# Side-chain swaps in a minibinder against a Streptomyces protein

The target was a transglycosylase SLT domain-containing protein from Streptomyces.

Target sequence: MPAQAATAHPSTAVRQAPANTMLDGWIEQALSVMHANGIPGTYEGIKKNVMRESSGNPLAVNRTDSNAAAGNPSKGLLQVTESTFRAFHVAGTADTPLDPVANIVAACNYAAHRYGSIDAVNGPY

Starting binder sequence: MSRKREFEVRGVTYRVEAKENAGVSEEELEEFVEQSRDFAENEDDPEEVLKELRAAGPPYFRVERVS

Predicted starting complex, target first:
């Protein structure tokens, strides 16, 4: 239950009821790594893309599209292919696209190279 | 609160535990368990399943194989 329901107020800015949702925590960790590595992107741009690509499921694997048929399935929060993950993996993050932080950081690194920033991605990428 | 769940896929039992003080709601735990079950149902190798579930868990979940 959101904490705001317990207060007598129409507070919409109650940051304290953040969901320490799992996705929020993973994005914050990814942003820290991105800042250390000069990779651009905002919380909102990352979250929008995660929700479009995997609905926040870090274990999502696309087993049915042409990438999967070629042995290169899209995986994780931002649905990076195995080959994209390897090419844009950032040192210091885990070596699997199913690690939520490694996935976000690699995807944002790729988006920085391809589009300038993950914030510039507004559809399937 | 007791925050452990077990599930079985193809004769292998996995345990997911929400780490103490990680702020994980009951609903988030159940969601991760369902996502983990779905992943395991589509991966043949239980060692690979365990490895990837453990990769997706931090900082919120600890995953182990119990059978």
């Amino acid at each position: 239950m959101p904490a705001q329901a317990a207060t007598a107020h129409p507070s919409t800015a109650v940051r304290q009821a953040p969901a320490n949702t799992m996705l929020d925590g993973w994005i914050e960790q990814a942003l820290s790594v991105m800042h250390a590595n000069g990779i651009p992107g905002t919380y909102e741009g990352i979250k929008k893309n995660v929700m479009r690509e995997s609905s926040g499921n870090p274990l999502a694997v696309n087993r049915t599209d042409s990438n999967a048929a070629a042995g290169n399935p899209s995986k994780g929060l931002l649905q990076v292919t195995e080959s994209t993950f390897r090419a844009f993996h950032v040192a210091g993050t885990a070596d699997t696209p199913l690690d939520p932080v490694a996935n976000i950081v690699a995807a944002c690194n790729y988006a920085a190279h391809r589009y300038g920033s993950i914030d510039a991605v507004n559809g399937p990428y | 609160m007791s925050r452990k769940r077990e599930f079985e896929v193809r004769g292998v039992t996995y345990r997911v535990e929400a780490k103490e003080n990680a702020g994980v709601s009951e609903e988030e735990l159940e969601e991760f368990v369902e996502q983990s079950r779905d992943f395991a149902e589509n991966e043949d190798d239980p060692e690979e399943v365990l490895k990837e579930l453990r990769a997706a868990g931090p900082p919120y979940f600890r995953v182990e194989r119990v059978s």

All structures and binding changes described here were computed predictions, not measurements.

## Trial 1: Glu28Ala

Bearing the Glu28Ala swap, the binder was predicted to bind far less strongly than the starting design, which remained the baseline. Glu28, in the binder's first helix, had rested against target Met22 and hydrogen-bonded to its backbone. Alanine still touched Met22 but had no carboxylate to accept the bond, a likely reason for the loss.

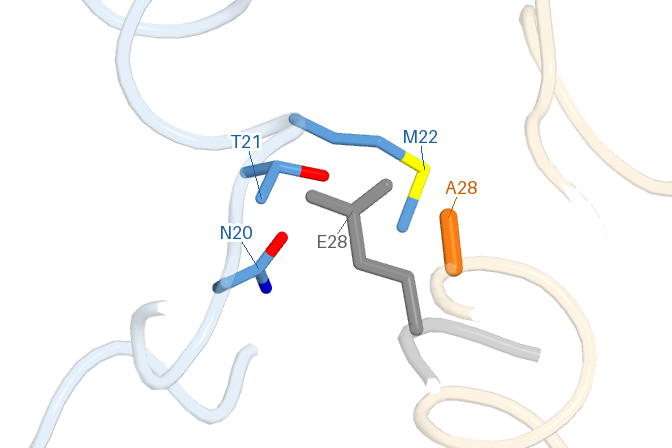
Glu28Ala, with the old side chain in gray, the new one in orange, and target Asn20, Thr21 and Met22 in blue. In every panel, a dashed line is a polar contact in that particular model; the text counts only contacts that most of the models share.

## Trial 2: Asn21Gly

For Asn21Gly, the predicted effect on binding was negligible. This binder loop position made no lasting contact with the target as either asparagine or glycine, so removing the side chain apparently cost the interface nothing. The baseline was unchanged.

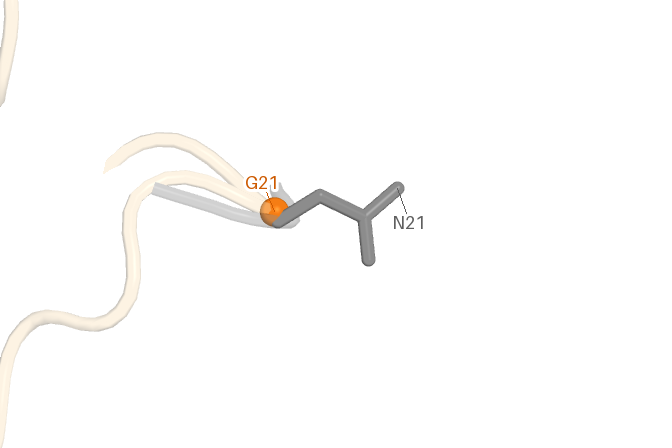
Asn21Gly, with no target residue near enough to be drawn.

## Trial 3: Leu53His and Tyr60Met

Together, Leu53His and Tyr60Met pushed predicted binding sharply downward, and neither was kept. In the binder's second helix, His53 retained leucine's contact with target Leu59 and also reached target Leu98, hydrogen-bonding to its backbone. In the following loop, Met60 still touched target Met22 but lost tyrosine's hydrogen bond to that backbone and its contact with target Trp26.

The binder also shifted: its Glu43 formed a salt bridge with target Arg63, while its Asn42 left Arg63 and its Phe39 left target Val61. Losing the tyrosine or placing a polar ring among leucines could each have been responsible.

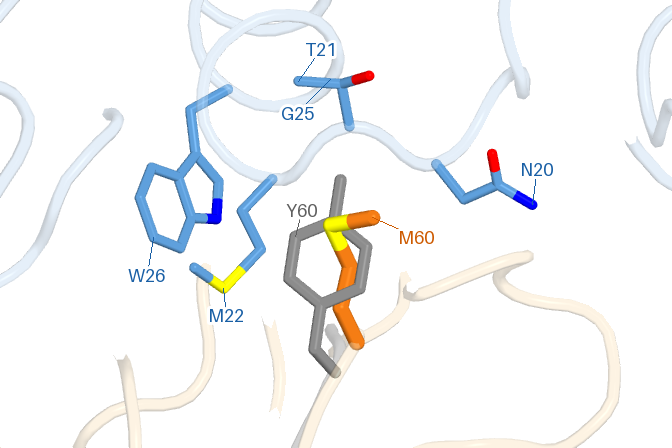
Tyr60Met beside target Met22, Gly25 and Trp26.

## Trial 4: Phe61Tyr

With Phe61Tyr, the binder was expected to bind much more weakly, and the swap was dropped. Either ring, on the binder's third strand, lay against target Met22, but binder Glu28 lost its hydrogen bond to the Met22 backbone. The added hydroxyl may have disturbed the arrangement around that methionine, costing the same bond as in trial 1.

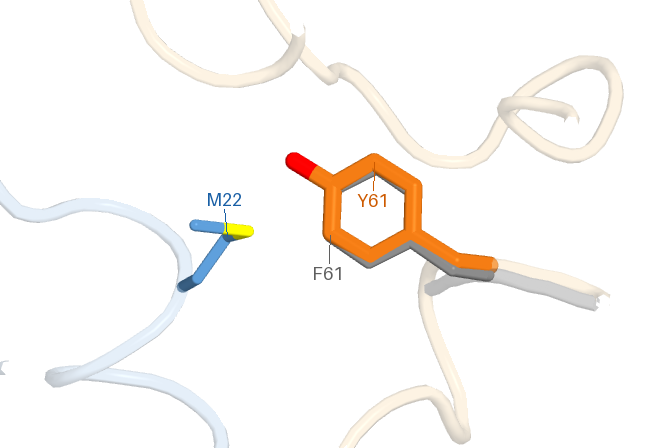
Phe61Tyr beside target Met22.

## Trial 5: Asn21Gly and Glu52Ala

The computed effect of Asn21Gly with Glu52Ala on binding was favorable, and both swaps entered the baseline. Binder position 21 again made no stable contact. In the second helix, Glu52 had hydrogen-bonded to target Thr96 and leaned on target Leu98, whereas alanine only grazed target Leu59 and Leu98. Binder Ala55 now met Leu98, and binder Asn42 lost a backbone hydrogen bond with target Arg63.

Asn21Gly had been neutral alone, which pointed to Glu52Ala or to the combination. The exchange of contacts did not clearly explain the gain.

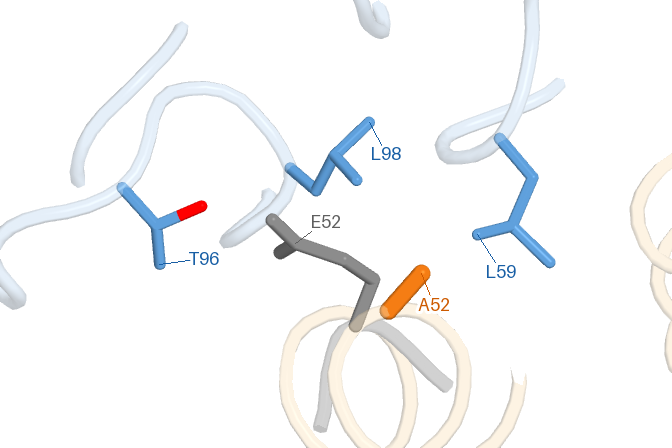
Glu52Ala beside target Leu59, Thr96 and Leu98.

## Trial 6: Phe39Met and Ala56Phe

Phe39Met and Ala56Phe drove modelled binding steeply down, leaving no reliable placement of the binder, and were discarded. In the baseline, Phe39 on the first helix had covered target Leu59, Val61 and Leu98, while Ala56 on the second sat against target Pro58 and Leu59. Flexible methionine may have replaced the broad ring poorly, or phenylalanine may have been too large for alanine's space.

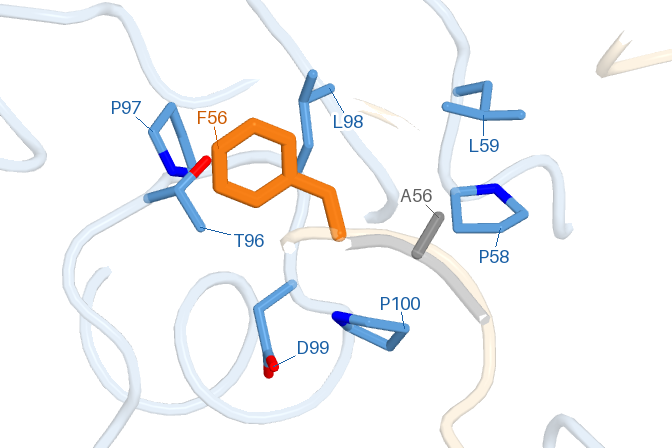
Ala56Phe, with the variant laid onto the earlier design's pose, near target Pro58, Leu59 and Leu98.

## Trial 7: Glu28Asp and Ala55Lys

Carrying Glu28Asp and Ala55Lys, the binder was predicted to bind far less tightly, so the baseline stood. Asp28 kept the charge and the contact with target Met22 but lost the backbone hydrogen bond, probably because it is one methylene shorter. In the second helix, Lys55 touched target Thr96 in place of Leu98, and binder Asn42 regained its backbone bond with target Arg63. The result echoed trial 1, although the lysine could also have contributed.

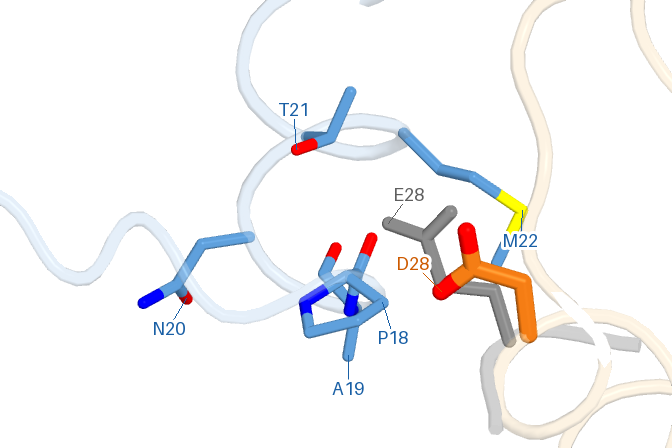
Glu28Asp beside target Pro18 through Met22.

## Trial 8: Glu28Leu and Gln35Leu

For Glu28Leu with Gln35Leu, the predicted effect on binding was strongly unfavorable, and both were set aside. Leu28 contacted target Pro18 as well as Met22, but its side chain could form no hydrogen bond. Leu35 stayed against target Asn57, while binder Phe32, between the two on the first helix, lost contact with target Leu59. Extra nonpolar surface apparently did not compensate for these losses.

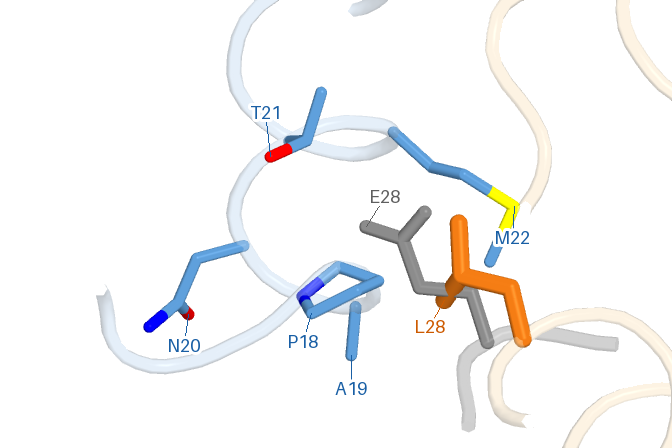
Glu28Leu beside target Pro18 through Met22.

## Trial 9: Pro58Arg

Pro58Arg pushed predicted binding upward and was carried forward. At this binder loop position, arginine preserved the backbone hydrogen bond with target Trp26 and added a salt bridge to target Asp99. Pairing a long, positive side chain with that carboxylate plausibly outweighed the lost contact between binder Ala55 and target Leu98.

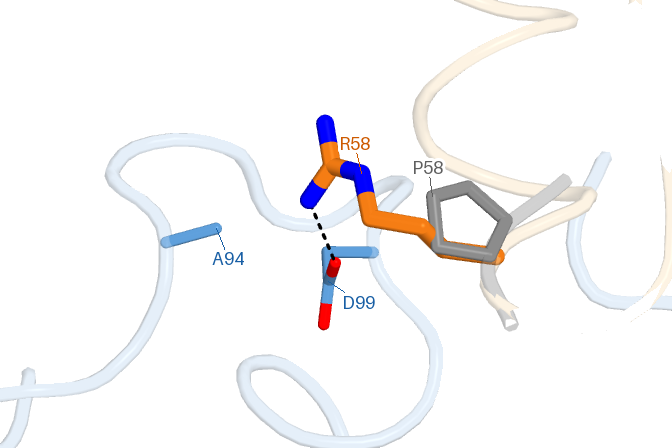
Binder Pro58Arg beside target Ala94 and Asp99.

## Trial 10: Gln35His

Bearing Gln35His, the binder was expected to bind about as strongly as the baseline, and the swap was not adopted. Histidine lay against target Asn57, as glutamine had, and added a hydrogen bond to it. The new bond may have done little more than replace bonds to water.

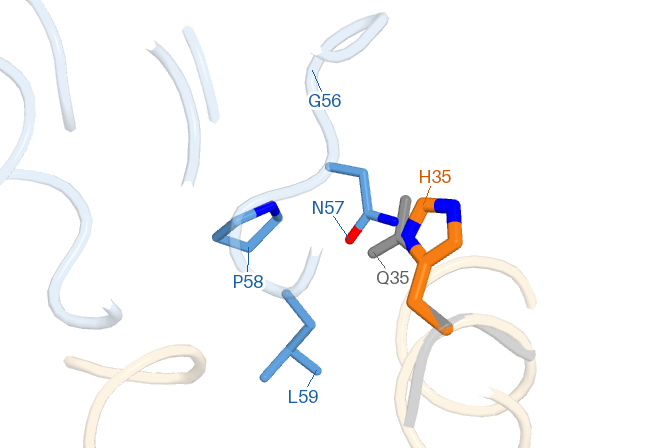
Gln35His beside target Gly56, Asn57, Pro58 and Leu59.

## Trial 11: Ala56Ile and Tyr60Ala

The modelled effect of Ala56Ile with Tyr60Ala on binding was highly unfavorable; no dependable complex emerged, and the baseline was retained. Branched isoleucine may have crowded target Pro58 and Leu59. Alanine at binder position 60 lacked the ring and hydroxyl of tyrosine, which had engaged target Met22 and Trp26. Either change could have undone the interface.

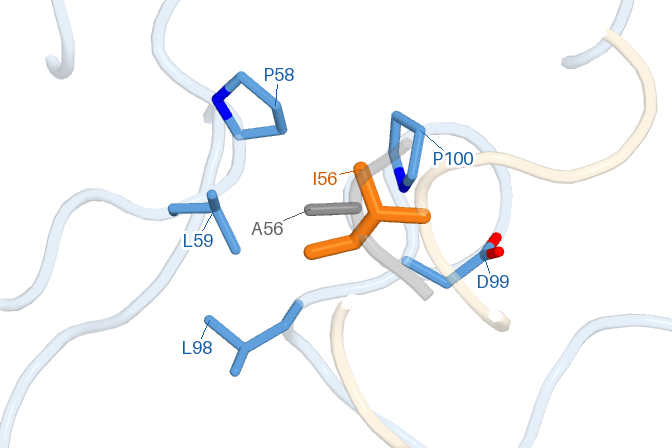
Ala56Ile near target Pro58, Leu59 and Leu98.

## Trial 12: Val24Tyr

Val24Tyr moved predicted binding downward and was not kept. Valine and tyrosine both contacted target Met22 from this binder loop, so the contacts did not explain the decline. The larger ring may have fitted less well around a methionine already shared by binder Glu28, Tyr60 and Phe61.

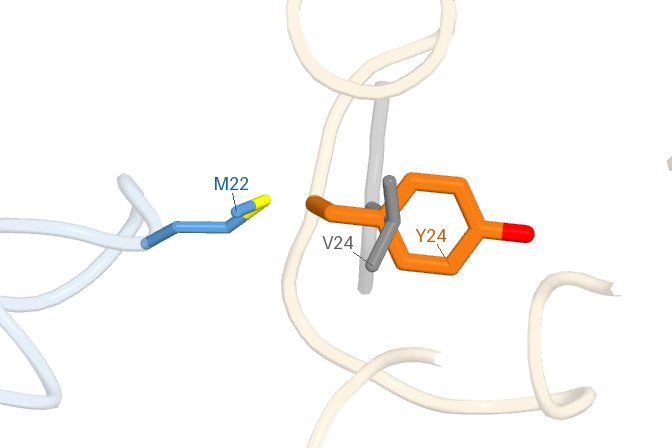
Val24Tyr beside target Met22, with the old binder laid onto the new pose.

## Trial 13: Gln35Glu and Ala56Phe

With Gln35Glu and Ala56Phe, the binder was predicted to bind far more weakly and could not be positioned with confidence. Both swaps were dropped. Glutamate introduced a charge where neutral glutamine had met target Asn57. The phenylalanine, shared with trial 6, again suggested crowding at target Pro58 and Leu59, though its effect was not isolated.

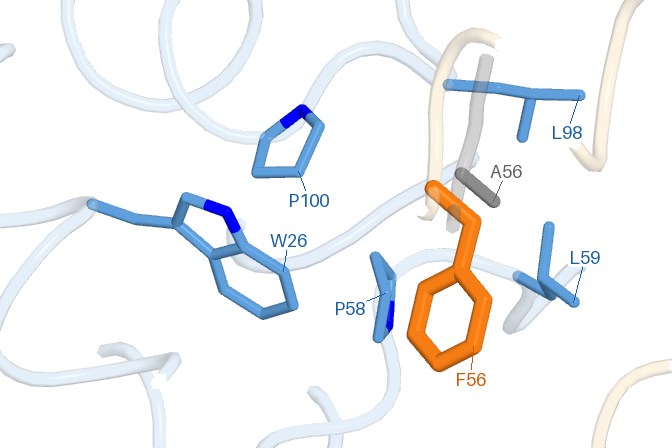
Ala56Phe near target Trp26, Pro58, Leu59 and Leu98.

## Trial 14: Asn42Glu and Pro59Met

For Asn42Glu with Pro59Met, the computed effect on binding was essentially null, and the baseline stayed. Glu42, in the first helix, touched target Arg63 as asparagine had, forming no salt bridge despite the opposite charges. In the binder loop, Pro59 had only brushed target Trp26, whereas methionine lay across target Gly25, Trp26 and Gln29. Neighboring binder Arg58, however, lost its backbone hydrogen bond with Trp26, which may have cancelled any benefit.

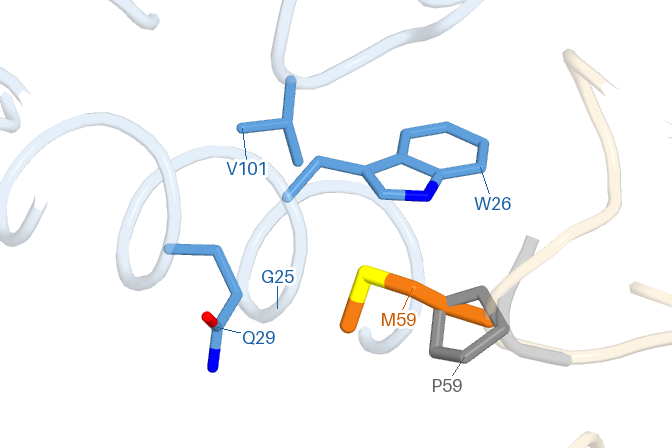
Pro59Met beside target Gly25, Trp26, Gln29 and Val101.

## Trial 15: Glu28Asp and Ala56Phe

Glu28Asp and Ala56Phe sent predicted binding far below the baseline and were rejected. The binder's placement was too uncertain to assign new contacts. Earlier trials suggested two possible causes: an acid too short to reach the backbone of target Met22, and a ring too bulky to sit against target Pro58 and Leu59.

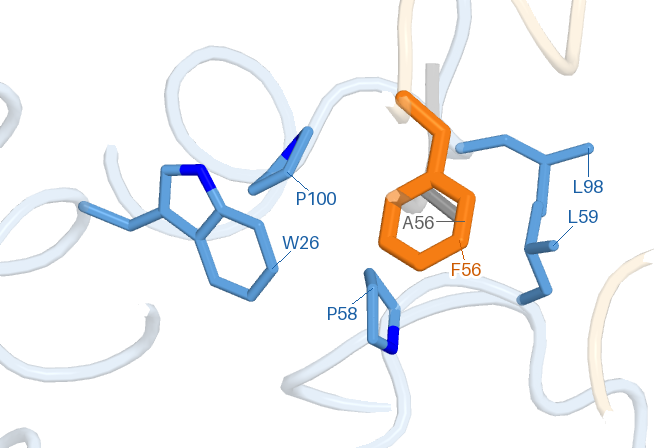
Ala56Phe with target Trp26, Pro58, Leu59, Leu98 and Pro100.

## Trial 16: Ala22Val and Ala52Glu

Carrying Ala22Val and Ala52Glu, the binder was expected to bind with roughly unchanged strength, and neither swap was adopted. Binder loop position 22 had no persistent target contact before or after. Restored Glu52 recovered its hydrogen bond to target Thr96 and its contact with target Leu98. That glutamate returned without evident cost cautioned against reading trial 5 as a general preference for alanine.

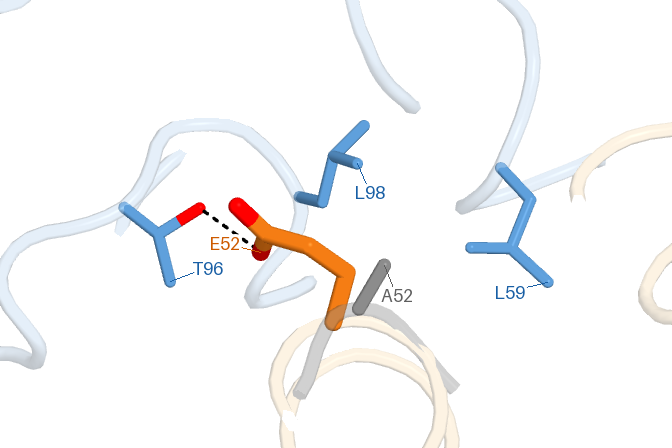
Ala52Glu beside target Leu59, Thr96 and Leu98.

## The final design and what the predictions favored

The best design was that of trial 9, combining Asn21Gly, Glu52Ala and Pro58Arg. Its interface was modelled with confidence, and its predicted binding was far better than at the start.

Final binder sequence: MSRKREFEVRGVTYRVEAKEGAGVSEEELEEFVEQSRDFAENEDDPEEVLKALRAAGRPYFRVERVS

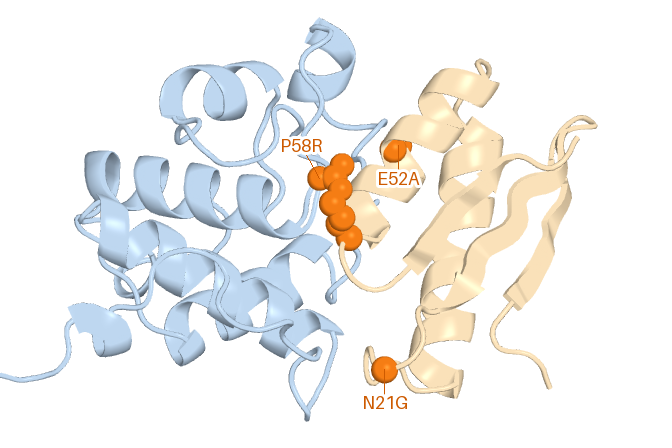
The final complex, with the target in pale blue, the binder in pale orange, and side chains that differ from the start as orange spheres.

Around target Met22, the predictions favored nonpolar packing from binder Val24 and Phe61, together with hydrogen bonds from binder Glu28 and Tyr60 to the target backbone. On the target's hydrophobic patch of Pro58, Leu59, Val61 and Leu98, they favored the binder's aromatic Phe32 and Phe39, aliphatic Leu53 and small Ala56, although none of these was varied alone. They also favored arginine at binder position 58, pairing with target Asp99. Binder position 35 accepted glutamine or histidine, while positions 42, 52 and 59 appeared tolerant of the swaps tried.

The predictions argued against shortening or removing the acid at binder position 28 and against tyrosine at 24 or 61. On the evidence of paired swaps only, they also disfavored replacing Tyr60 or enlarging Ala56. Added contacts were not enough in themselves to improve predicted binding, particularly when a hydrogen bond to the backbone of target Met22 was lost.